Editing an antibody against a Rieske domain protein

The target was a Rieske domain-containing protein from Chitinophagaceae: MDRKDFLKKACGSCAAIALGTFFTSSLLESCKTPALSMSKATPANGSISLPLADFANSDFKLVRVSNYNYDVAVIKQSSGNYIALLLMCTHAGQALTKAGNGYLCPLHGSRFSTTGEVVKGPATDPLEHLEIKIENQNLLVKLDPDYYS

The starting antibody Fv, numbered sequentially along each chain, was: VH: DVQLQESGPSLVKPSQTLSLTCSVTGDSIRYRPWSWIRKFPGNRLEYMGFVSHIGRTYYNPSLKSRISITRDTSKNQYYLDLNSVTTEDTATYYCANRNFYYWGQGTLVTVSA VL: DIVLTQSPATLSVTPGNSVSLSCRASQSLYISIHWYQQKSHESPRLLIKYIDSLVSGIPSRFSGSGSGTDFTLSINSVETEDFGMYFCQQDLQRLRTFGGGTKLEIK

Structure prediction before any mutation:
């Protein structure tokens, strides 16, 4: 299935409406529900910055980083501490995708838990943790300059 | 435990190519960048560049026309080639991981006629 | 290039005393500064990462501080094994640069 066919199936008001009446405004809202919610961040001064307020009602943030080879996941732990994960497979460096309660390497099928532990090989090492500092009610996540695209 | 070991000649003549090997154990070079750094007489450290997890490179602009960093993932080794050396390239050469937490022992390379 | 200037070039100290080593950058580094020790005939050893984060296995008498362009490595109660070279290093950019070093020697 190519991207156009997927969008037609996922979004209401498209060709699916012509096939039946059950593709109404309610289906448009349902089509938007499966869309991956991802924050975007632009690096500044070697880091990305996330307001601590973003974690008031959520313990997880998936971040797409501009001009960077990998996404970043930020998790607020029950202790109140934060961890930041580089979403790079530890087997061969493939960019990971969010899948279920964890991350999946599309190249060789490695799987990682939400906190970056290996669930399924061939990867054997946990995901890399990025350095975090808290400054002025923001979470600064240090980016390795080697992975800028 | 991660260990890095440089190997190669200790003496190179001017105008030749300096070639070094870094052998890595305890970690894989497949998924993160690996670097070369040199220390001149007089204690000046210079970052030379890296090879990334997908084989892409970054080189110090002062060296860009002369330097090549390559890797062989099947041997878990990466390499430094520095062309057209002069006596000013006399230094101790180190391999190091991305965050410079692990360093090799260093190898002194003297460039002399 | 980001230039790191370390001072003093040489610092003589009697064991048991405390010292501070300075690193000044040509532009703000934010958190992207690290400190290394290199003893004679040894490879550099990372002491402190990201201004003030002590590396595992490094004695607590070492600490880092600073902001902007001015950073300090402090050694509380210097021990005889602490003598050697100390370097600051920045990784704000891909082109990492090092300071010229401070030699810590016995007074």
């Amino acid at each position: 299935m190519d991207r156009k066919d997927f969008l037609k199936k996922a979004c209401g008001s498209c060709a699916a409406i012509a096939l039946g009446t059950f593709f109404t405004s309610s289906l448009l809202e349902s089509c938007k529900t499966p869309a991956l919610s991802m924050s975007k961040a632009t690096p500044a001064n070697g880091s990305i910055s996330l307001p601590l307020a973003d974690f008031a009602n959520s313990d997880f943030k998936l971040v797409r980083v501009s001009n960077y080879n990998y996404d970043v996941a930020v998790i607020k732990q029950s202790s109140g501490n934060y961890i930041a994960l580089l979403l790079m497979c530890t087997h061969a460096g493939q960019a990971l995708t969010k899948a279920g309660n964890g991350y999946l390497c599309p190249l060789h099928g490695s799987r990682f838990s939400t906190t970056g532990e290996v669930v399924k090989g061939p990867a054997t090492d946990p995901l890399e943790h990025l350095e975090i500092k808290i400054e002025n009610q923001n979470l600064l996540v240090k980016l390795d300059p080697d992975y800028y695209s | 435990d991660v260990q890095l070991q440089e190997s190669g000649p200790s003496l190179v003549k001017p105008s030749q190519t300096l070639s070094l090997t870094c052998s890595v154990t305890g970690d894989s070079i497949r998924y993160r960048p690996w670097s070369w750094i040199r220390k001149f007489p007089g204690n000046r450290l210079e970052y030379m560049g890296f090879v990334s997890h997908i084989g892409r490179t970054y080189y110090n602009p002062s060296l860009k026309s002369r330097i090549s960093i390559t890797r062989d993932t099947s041997k878990n080794q990466y390499y430094l080639d520095l062309n057209s050396v002069t006596t000013e390239d006399t230094a101790t050469y180190y391999c190091a991981n991305r965050n410079f937490y692990y360093w090799g022992q260093g190898t002194l390379v003297t460039v002399s006629a | 290039d980001i230039v790191l200037t370390q001072s003093p070039a040489t610092l003589s100290v009697t064991p048991g005393n405390s010292v501070s080593l300075s690193c000044r950058a040509s532009q703000s580094l934010y958190i992207s500064i690290h400190w290394y020790q290199q003893k004679s005939h040894e490879s550099p050893r990372l002491l402190i990462k990201y201004i003030d984060s002590l590396v595992s296995g490094i004695p607590s008498r070492f600490s880092g501080s600073g902001s902007g362009t001015d950073f300090t490595l402090s050694i509380n109660s210097v021990e005889t094994e602490d003598f050697g070279m100390y370097f600051c290093q920045q990784d704000l950019q891909r082109l990492r640069t090092f300071g010229g070093g401070t030699k810590l020697e016995i007074k």

All structures and changes in binding described here were predicted by computation, and none was measured.

The first mutant paired light-chain S32M and Q93E, and it ranked far lower than the start. Ser32 in CDR-L1 had only grazed the target's Lys142, as Gln93 in CDR-L3 had grazed its Pro145. The model could not place the mutant with confidence, so there were no new contacts to explain the drop. Both edits were discarded.

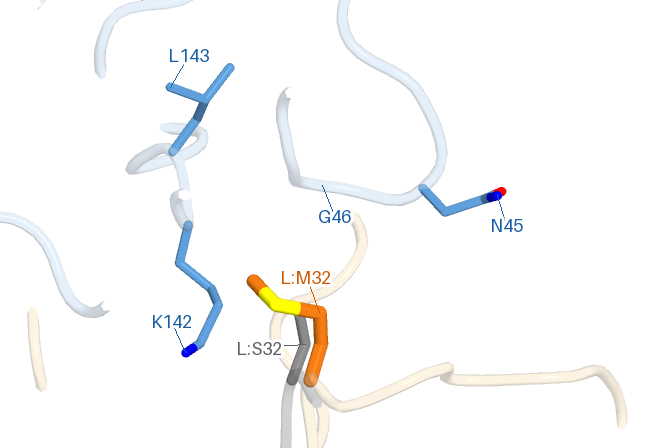
Light-chain S32M near the target's Asn45, Gly46, Lys142 and Leu143, with the old side chain gray, the new one orange and target residues blue. Only one of the repeated predictions is pictured each time, with dashes for its possible hydrogen bonds; the discussion ignores those that don't recur across predictions.

Light-chain L92V ranked higher and became the running best. Both leucine and valine at this CDR-L3 position rested against the target's Asn45. Light-chain Ser32 now packed against the target's Lys142, and heavy-chain Asp27 no longer sat close to the like-charged target Asp125, though two hydrogen bonds from CDR-L2 disappeared. The shorter side chain may have let the antibody settle more comfortably.

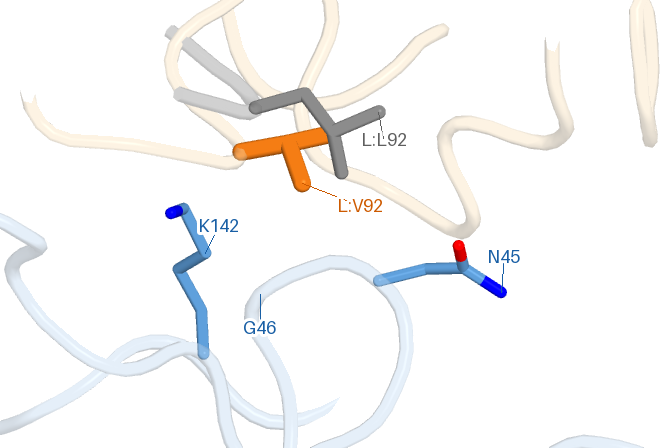
Light-chain L92V beside the target's Asn45, Gly46 and Lys142.

With light-chain R96T, the antibody was far less likely to bind, by the model. Arg96 in CDR-L3 had formed salt bridges with the target's Asp144 and Asp146, whereas the short, neutral threonine made no lasting contact. Heavy-chain Tyr31 and Pro33 also lost some packing. This single edit suggested that a long, positive side chain here anchors the target's acidic loop, and arginine stayed.

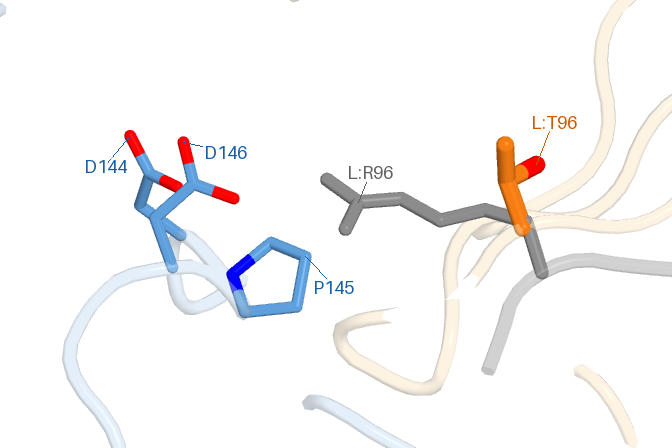
Light-chain R96T with the target's Asp144, Pro145 and Asp146.

Light-chain Y30L and Y50L together ranked higher. In CDR-L1, Leu30 kept the tyrosine's contacts with the target's Asn45 and Leu140 but gave up Ala44. In CDR-L2, Leu50 lay against the target's Lys133 as well as Glu131 and Lys142. Light-chain Lys49 gained a salt bridge to that glutamate and Ser32 a hydrogen bond to the target's Asn45 backbone, while Arg96 lost its bridge to target Asp144. Smaller hydrophobic side chains may have fitted these strands better, though the credit belonged to the pair. This became the running best.

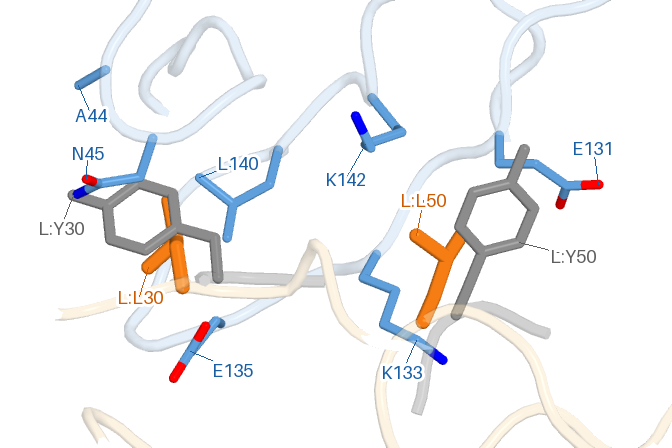
Light-chain Y30L and Y50L among the target's Asn45, Glu131, Lys133, Leu140 and Lys142.

Heavy-chain Y31R with light-chain S28R left the ranking about where it was. Tyr31 in CDR-H1 had packed against the target's His91 and Ala92 and hydrogen-bonded to the His91 backbone. Arginine exchanged all of that for a salt bridge to target Asp125, possibly an even trade. Light-chain Arg28 leaned on the target's Asn45, which serine had only brushed. Neither edit was kept.

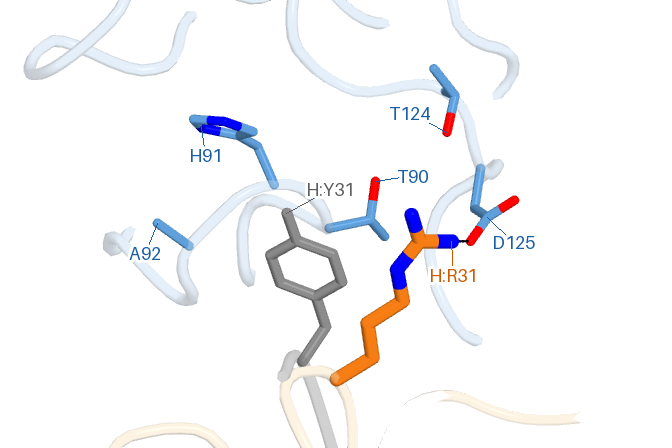
Heavy-chain Y31R near the target's Thr90, His91, Ala92 and Asp125.

A mutant combining heavy-chain Y31R, R32K, P33I and H53F also ranked about level with the running best. Arg31 again paired with the target's Asp125, Lys32 lost the arginine's faint contact with target Glu128, and Ile33 covered the same target residues as proline. In CDR-H2, Phe53 packed against the target's Met88, Ala92 and Gly93, but its ring could not make histidine's hydrogen bond to target Tyr70. Gains and losses may have cancelled, and the set was dropped.

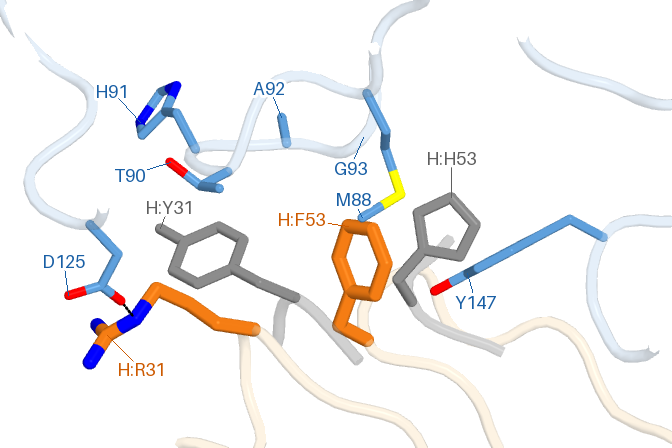
Heavy-chain H53F and Y31R with the target's Met88, His91, Ala92, Gly93, Asp125 and Tyr147.

On its own, heavy-chain P33I made no real difference to the ranking and was not kept. Isoleucine, like proline, sat against the target's Asp146 and Tyr147, so either nonpolar side chain seemed adequate. New salt bridges from heavy-chain Arg32 to target Asp125 and from light-chain Arg96 to target Asp144 brought no predicted benefit.

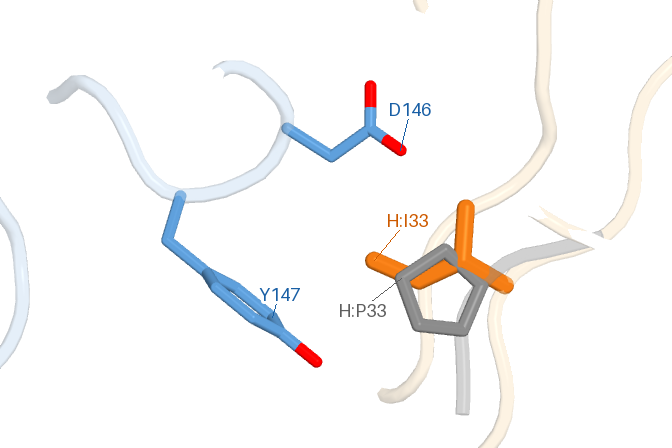
Heavy-chain P33I against the target's Asp146 and Tyr147.

Light-chain I31F ranked lower. Ile31 in CDR-L1 had nestled against the target's Lys133 and Leu140, and phenylalanine reached Lys142 as well. But light-chain Leu50 and Ser53 both lost hold of that Lys133, and Ser32 lost its hydrogen bond to the target's Asn45 backbone. The larger ring probably won its extra contact by displacing its neighbours, so isoleucine remained.

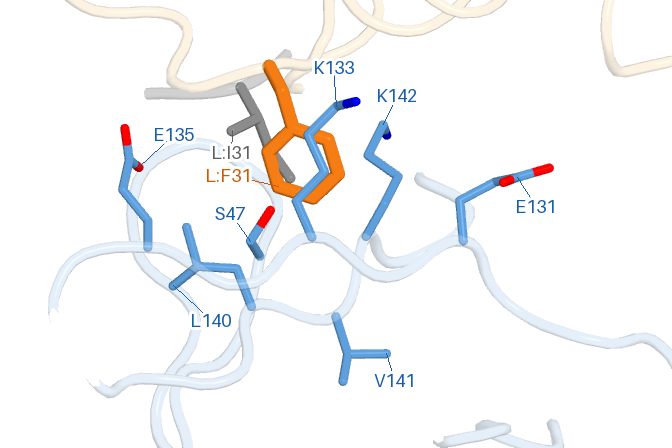
Light-chain I31F near the target's Lys133, Leu140 and Lys142.

Heavy-chain Y31R, R98S and N99K, together with light-chain R94K, made the antibody more likely to bind, by the model. In CDR-H3, Arg98 had bridged the target's Glu128 and Asp144, both of which serine left essentially free. Lys99 took over the salt bridge to Glu128, where asparagine had merely brushed Asp144. Heavy-chain Arg31 paired with target Asp125. In CDR-L3, Lys94 gave up packing on the target's Pro145, stayed against Tyr148 and hydrogen-bonded to its backbone. The positive charges may have been better placed for this acidic surface, but no edit was isolated, and Y31R had already appeared in two mutants without a gain. All four entered the running best.

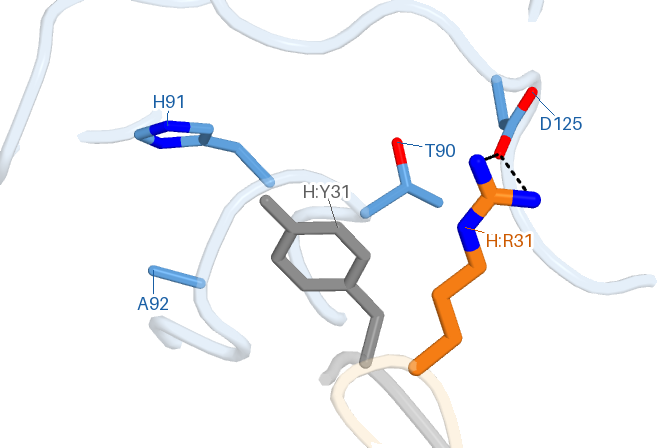
Heavy-chain Y31R with the target's Thr90, His91, Ala92 and Asp125.

Heavy-chain S98N plus light-chain L29Q, L50M and S53D ranked about the same. Asn98 added a hydrogen bond to the target's Asp146, Gln29 stayed as marginal as leucine, and Met50 kept leucine's packing while adding a backbone hydrogen bond to target Lys133. Asp53 turned serine's hydrogen bond with that lysine into a salt bridge, but it also put a negative charge beside the target's Glu131. Light-chain Ser32 lost both its hydrogen bonds. These effects may have offset one another, and the running best stood.

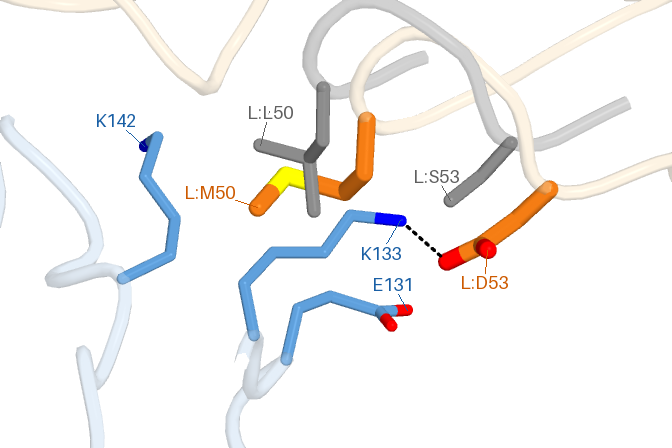
Light-chain L50M and S53D beside the target's Glu131, Lys133 and Lys142.

Restoring tyrosine with light-chain L50Y left the ranking essentially unchanged. Tyr50 packed against the target's Glu131 and Lys142, with a backbone hydrogen bond to Lys133 in place of leucine's packing. Light-chain Leu30 and Ile31 slipped off target Leu140, and Lys49 lost its salt bridge. Leucine was retained, but the tie hinted that the earlier paired gain owed more to Y30L, although the surrounding sequence had since changed.

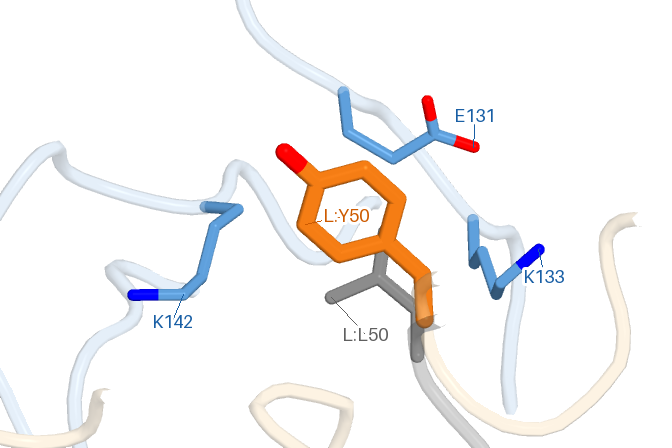
Light-chain L50Y with the target's Glu131, Lys133 and Lys142.

The mutant carrying light-chain L30F and K94T ranked lower and was set aside. Phe30 touched the target's Asn45 in addition to Leu140. Thr94 hydrogen-bonded to the backbone of target Pro145, abandoning lysine's contacts with Tyr148. The return of a ring at position 30, the loss of reach and charge at 94, or both could have been responsible.

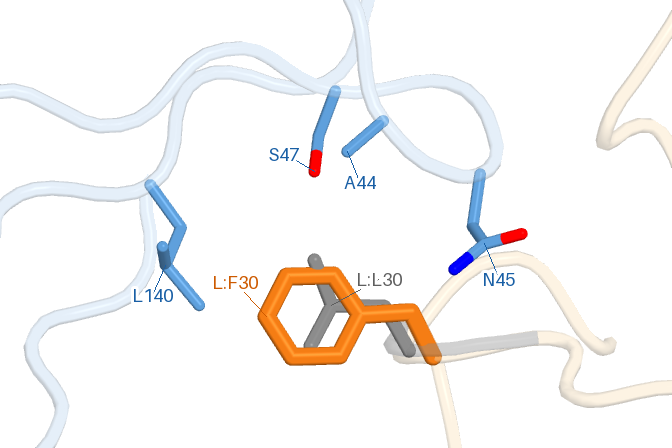
Light-chain L30F near the target's Ala44, Asn45, Ser47 and Leu140.

Light-chain I51A ranked about level and was not adopted. Neither isoleucine nor alanine at this CDR-L2 position made steady contact with the target, which probably explained the indifference. Neighbouring light-chain Asp52 came close to the like-charged target Glu135 without an evident cost.

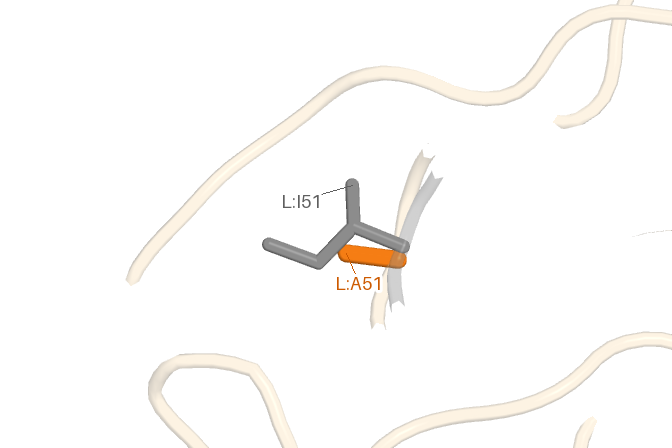
Light-chain I51A, with no target residue close enough to be drawn.

With heavy-chain S98H and light-chain S32D, binding became less likely, by the model. His98 made hydrogen bonds to the target's Glu128 and Asp144 that serine had lacked. Asp32 formed a salt bridge to target Lys142, replacing serine's hydrogen bonds to that lysine and the Asn45 backbone. The contacts did not clearly explain the drop, though aspartate cannot donate a hydrogen bond as serine can, and light-chain Asp91 already paired with the same lysine. Both serines stayed.

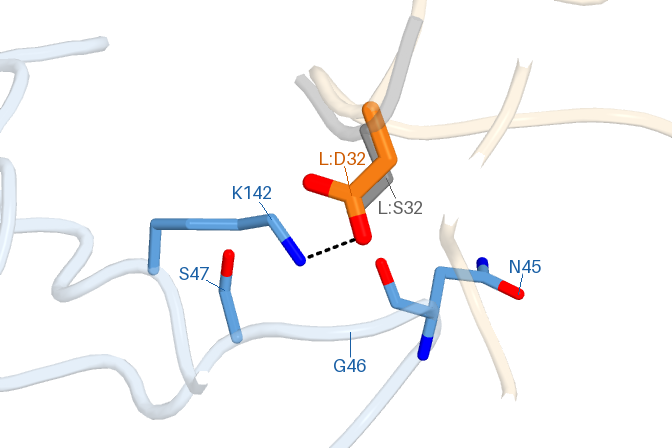
Light-chain S32D among the target's Asn45, Gly46, Ser47 and Lys142.

Light-chain Q93T had little effect on the ranking and was not carried forward. Glutamine had skimmed the target's Pro145 and Tyr148, and threonine skimmed only Pro145. This side chain appeared to contribute little in either form.

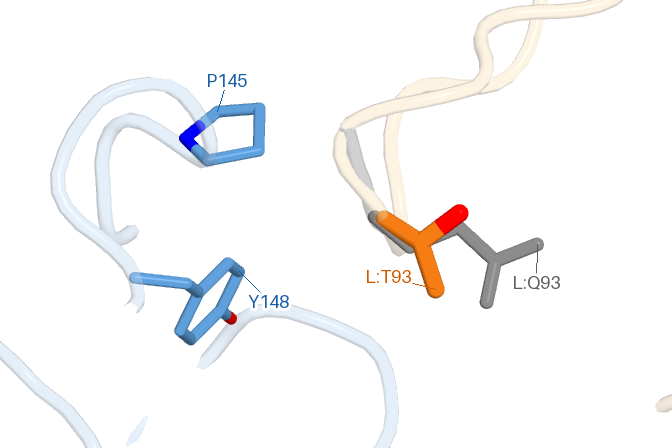
Light-chain Q93T near the target's Pro145 and Tyr148.

Heavy-chain S98K with light-chain L30D fell below the running best in the ranking. Lys98 recovered the salt bridges to the target's Glu128 and Asp144 once made by arginine. Asp30, however, left the hydrophobic target Leu140 for Asn45, while heavy-chain Pro33 lost its packing and His53 its hydrogen bond to target Tyr70. The new salt bridges apparently did not make up for these losses, and both edits were dropped.

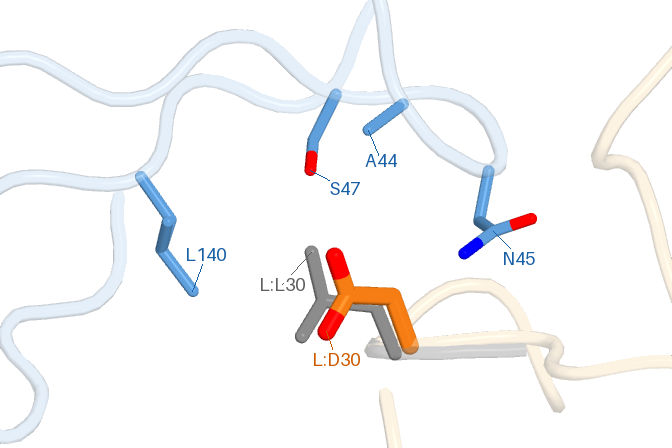
Light-chain L30D with the target's Ala44, Asn45, Ser47 and Leu140.

Light-chain L50F and D91S ranked lower too, and were not kept. Phe50 packed against the target's Glu131 and Lys142 but not Lys133. Ser91 in CDR-L3 preserved the backbone hydrogen bond to Lys142 but lost aspartate's salt bridge. Light-chain Leu30 and Ile31 also left target Leu140. Since tyrosine at position 50 had caused similar packing losses without a penalty, the missing salt bridge was the likelier cause, although it was not tested alone.

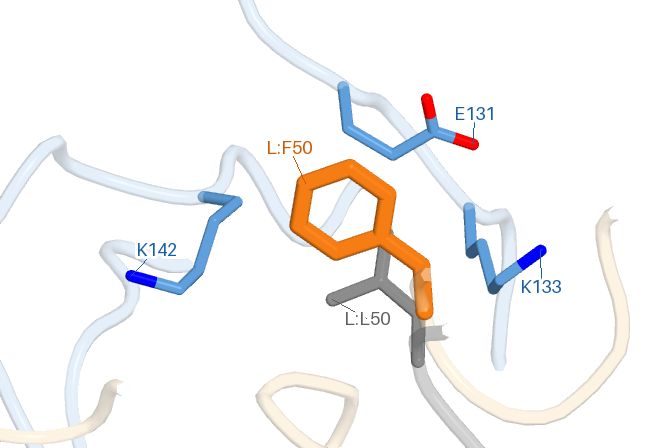
Light-chain L50F beside the target's Glu131, Lys133 and Lys142.

The best design overall carried heavy-chain Y31R, R98S and N99K and light-chain Y30L, Y50L, L92V and R94K. It ranked far higher than the start and had a confidently predicted interface. Its sequence was: VH: DVQLQESGPSLVKPSQTLSLTCSVTGDSIRRRPWSWIRKFPGNRLEYMGFVSHIGRTYYNPSLKSRISITRDTSKNQYYLDLNSVTTEDTATYYCANSKFYYWGQGTLVTVSA VL: DIVLTQSPATLSVTPGNSVSLSCRASQSLLISIHWYQQKSHESPRLLIKLIDSLVSGIPSRFSGSGSGTDFTLSINSVETEDFGMYFCQQDVQKLRTFGGGTKLEIK

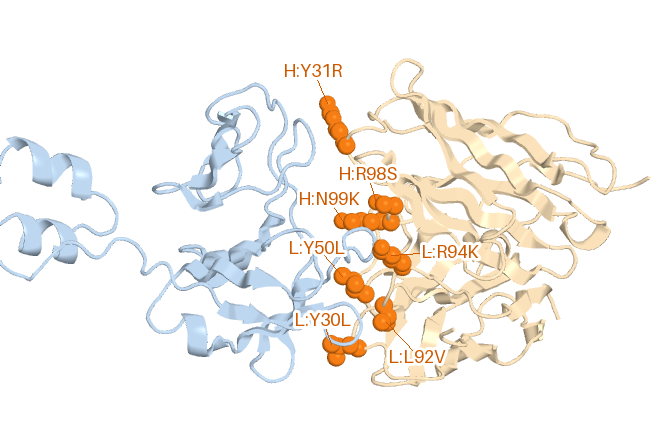
The final complex, with the target pale blue, the antibody pale orange and the side chains that differ from the start as orange spheres.

The predictions favored positive side chains facing the target's acidic loops. The clearest case was light-chain Arg96 against target Asp146, joined in the best design by heavy-chain Arg31 at Asp125 and Lys99 at Glu128. Light-chain Lys94 reached the target's Tyr148, while heavy-chain Pro33, Phe50 and His53 covered the target patch formed by Asp146, Tyr147, Tyr70 and Met88.

Along the target's strands, the model favored medium-sized aliphatic side chains, with light-chain Leu30 and Ile31 on target Leu140, and Val92 against the nearby loop residue Asn45. Position 50 of the light chain tolerated leucine or tyrosine. Charges were matched too: light-chain Asp91 and Ser32 held target Lys142, Asp52 and Ser53 held Lys133, and Lys49 met Glu131.

The main things to avoid, by these predictions, were a short neutral residue at light-chain 96 and a bulky ring at light-chain 31. Less certainly, because those edits came in pairs, the results argued against replacing light-chain Ser32, Asp91 or Lys94, or putting a ring or an acid at light-chain 30. An added contact or salt bridge was often not enough to raise the ranking, particularly when existing contacts were lost along the way.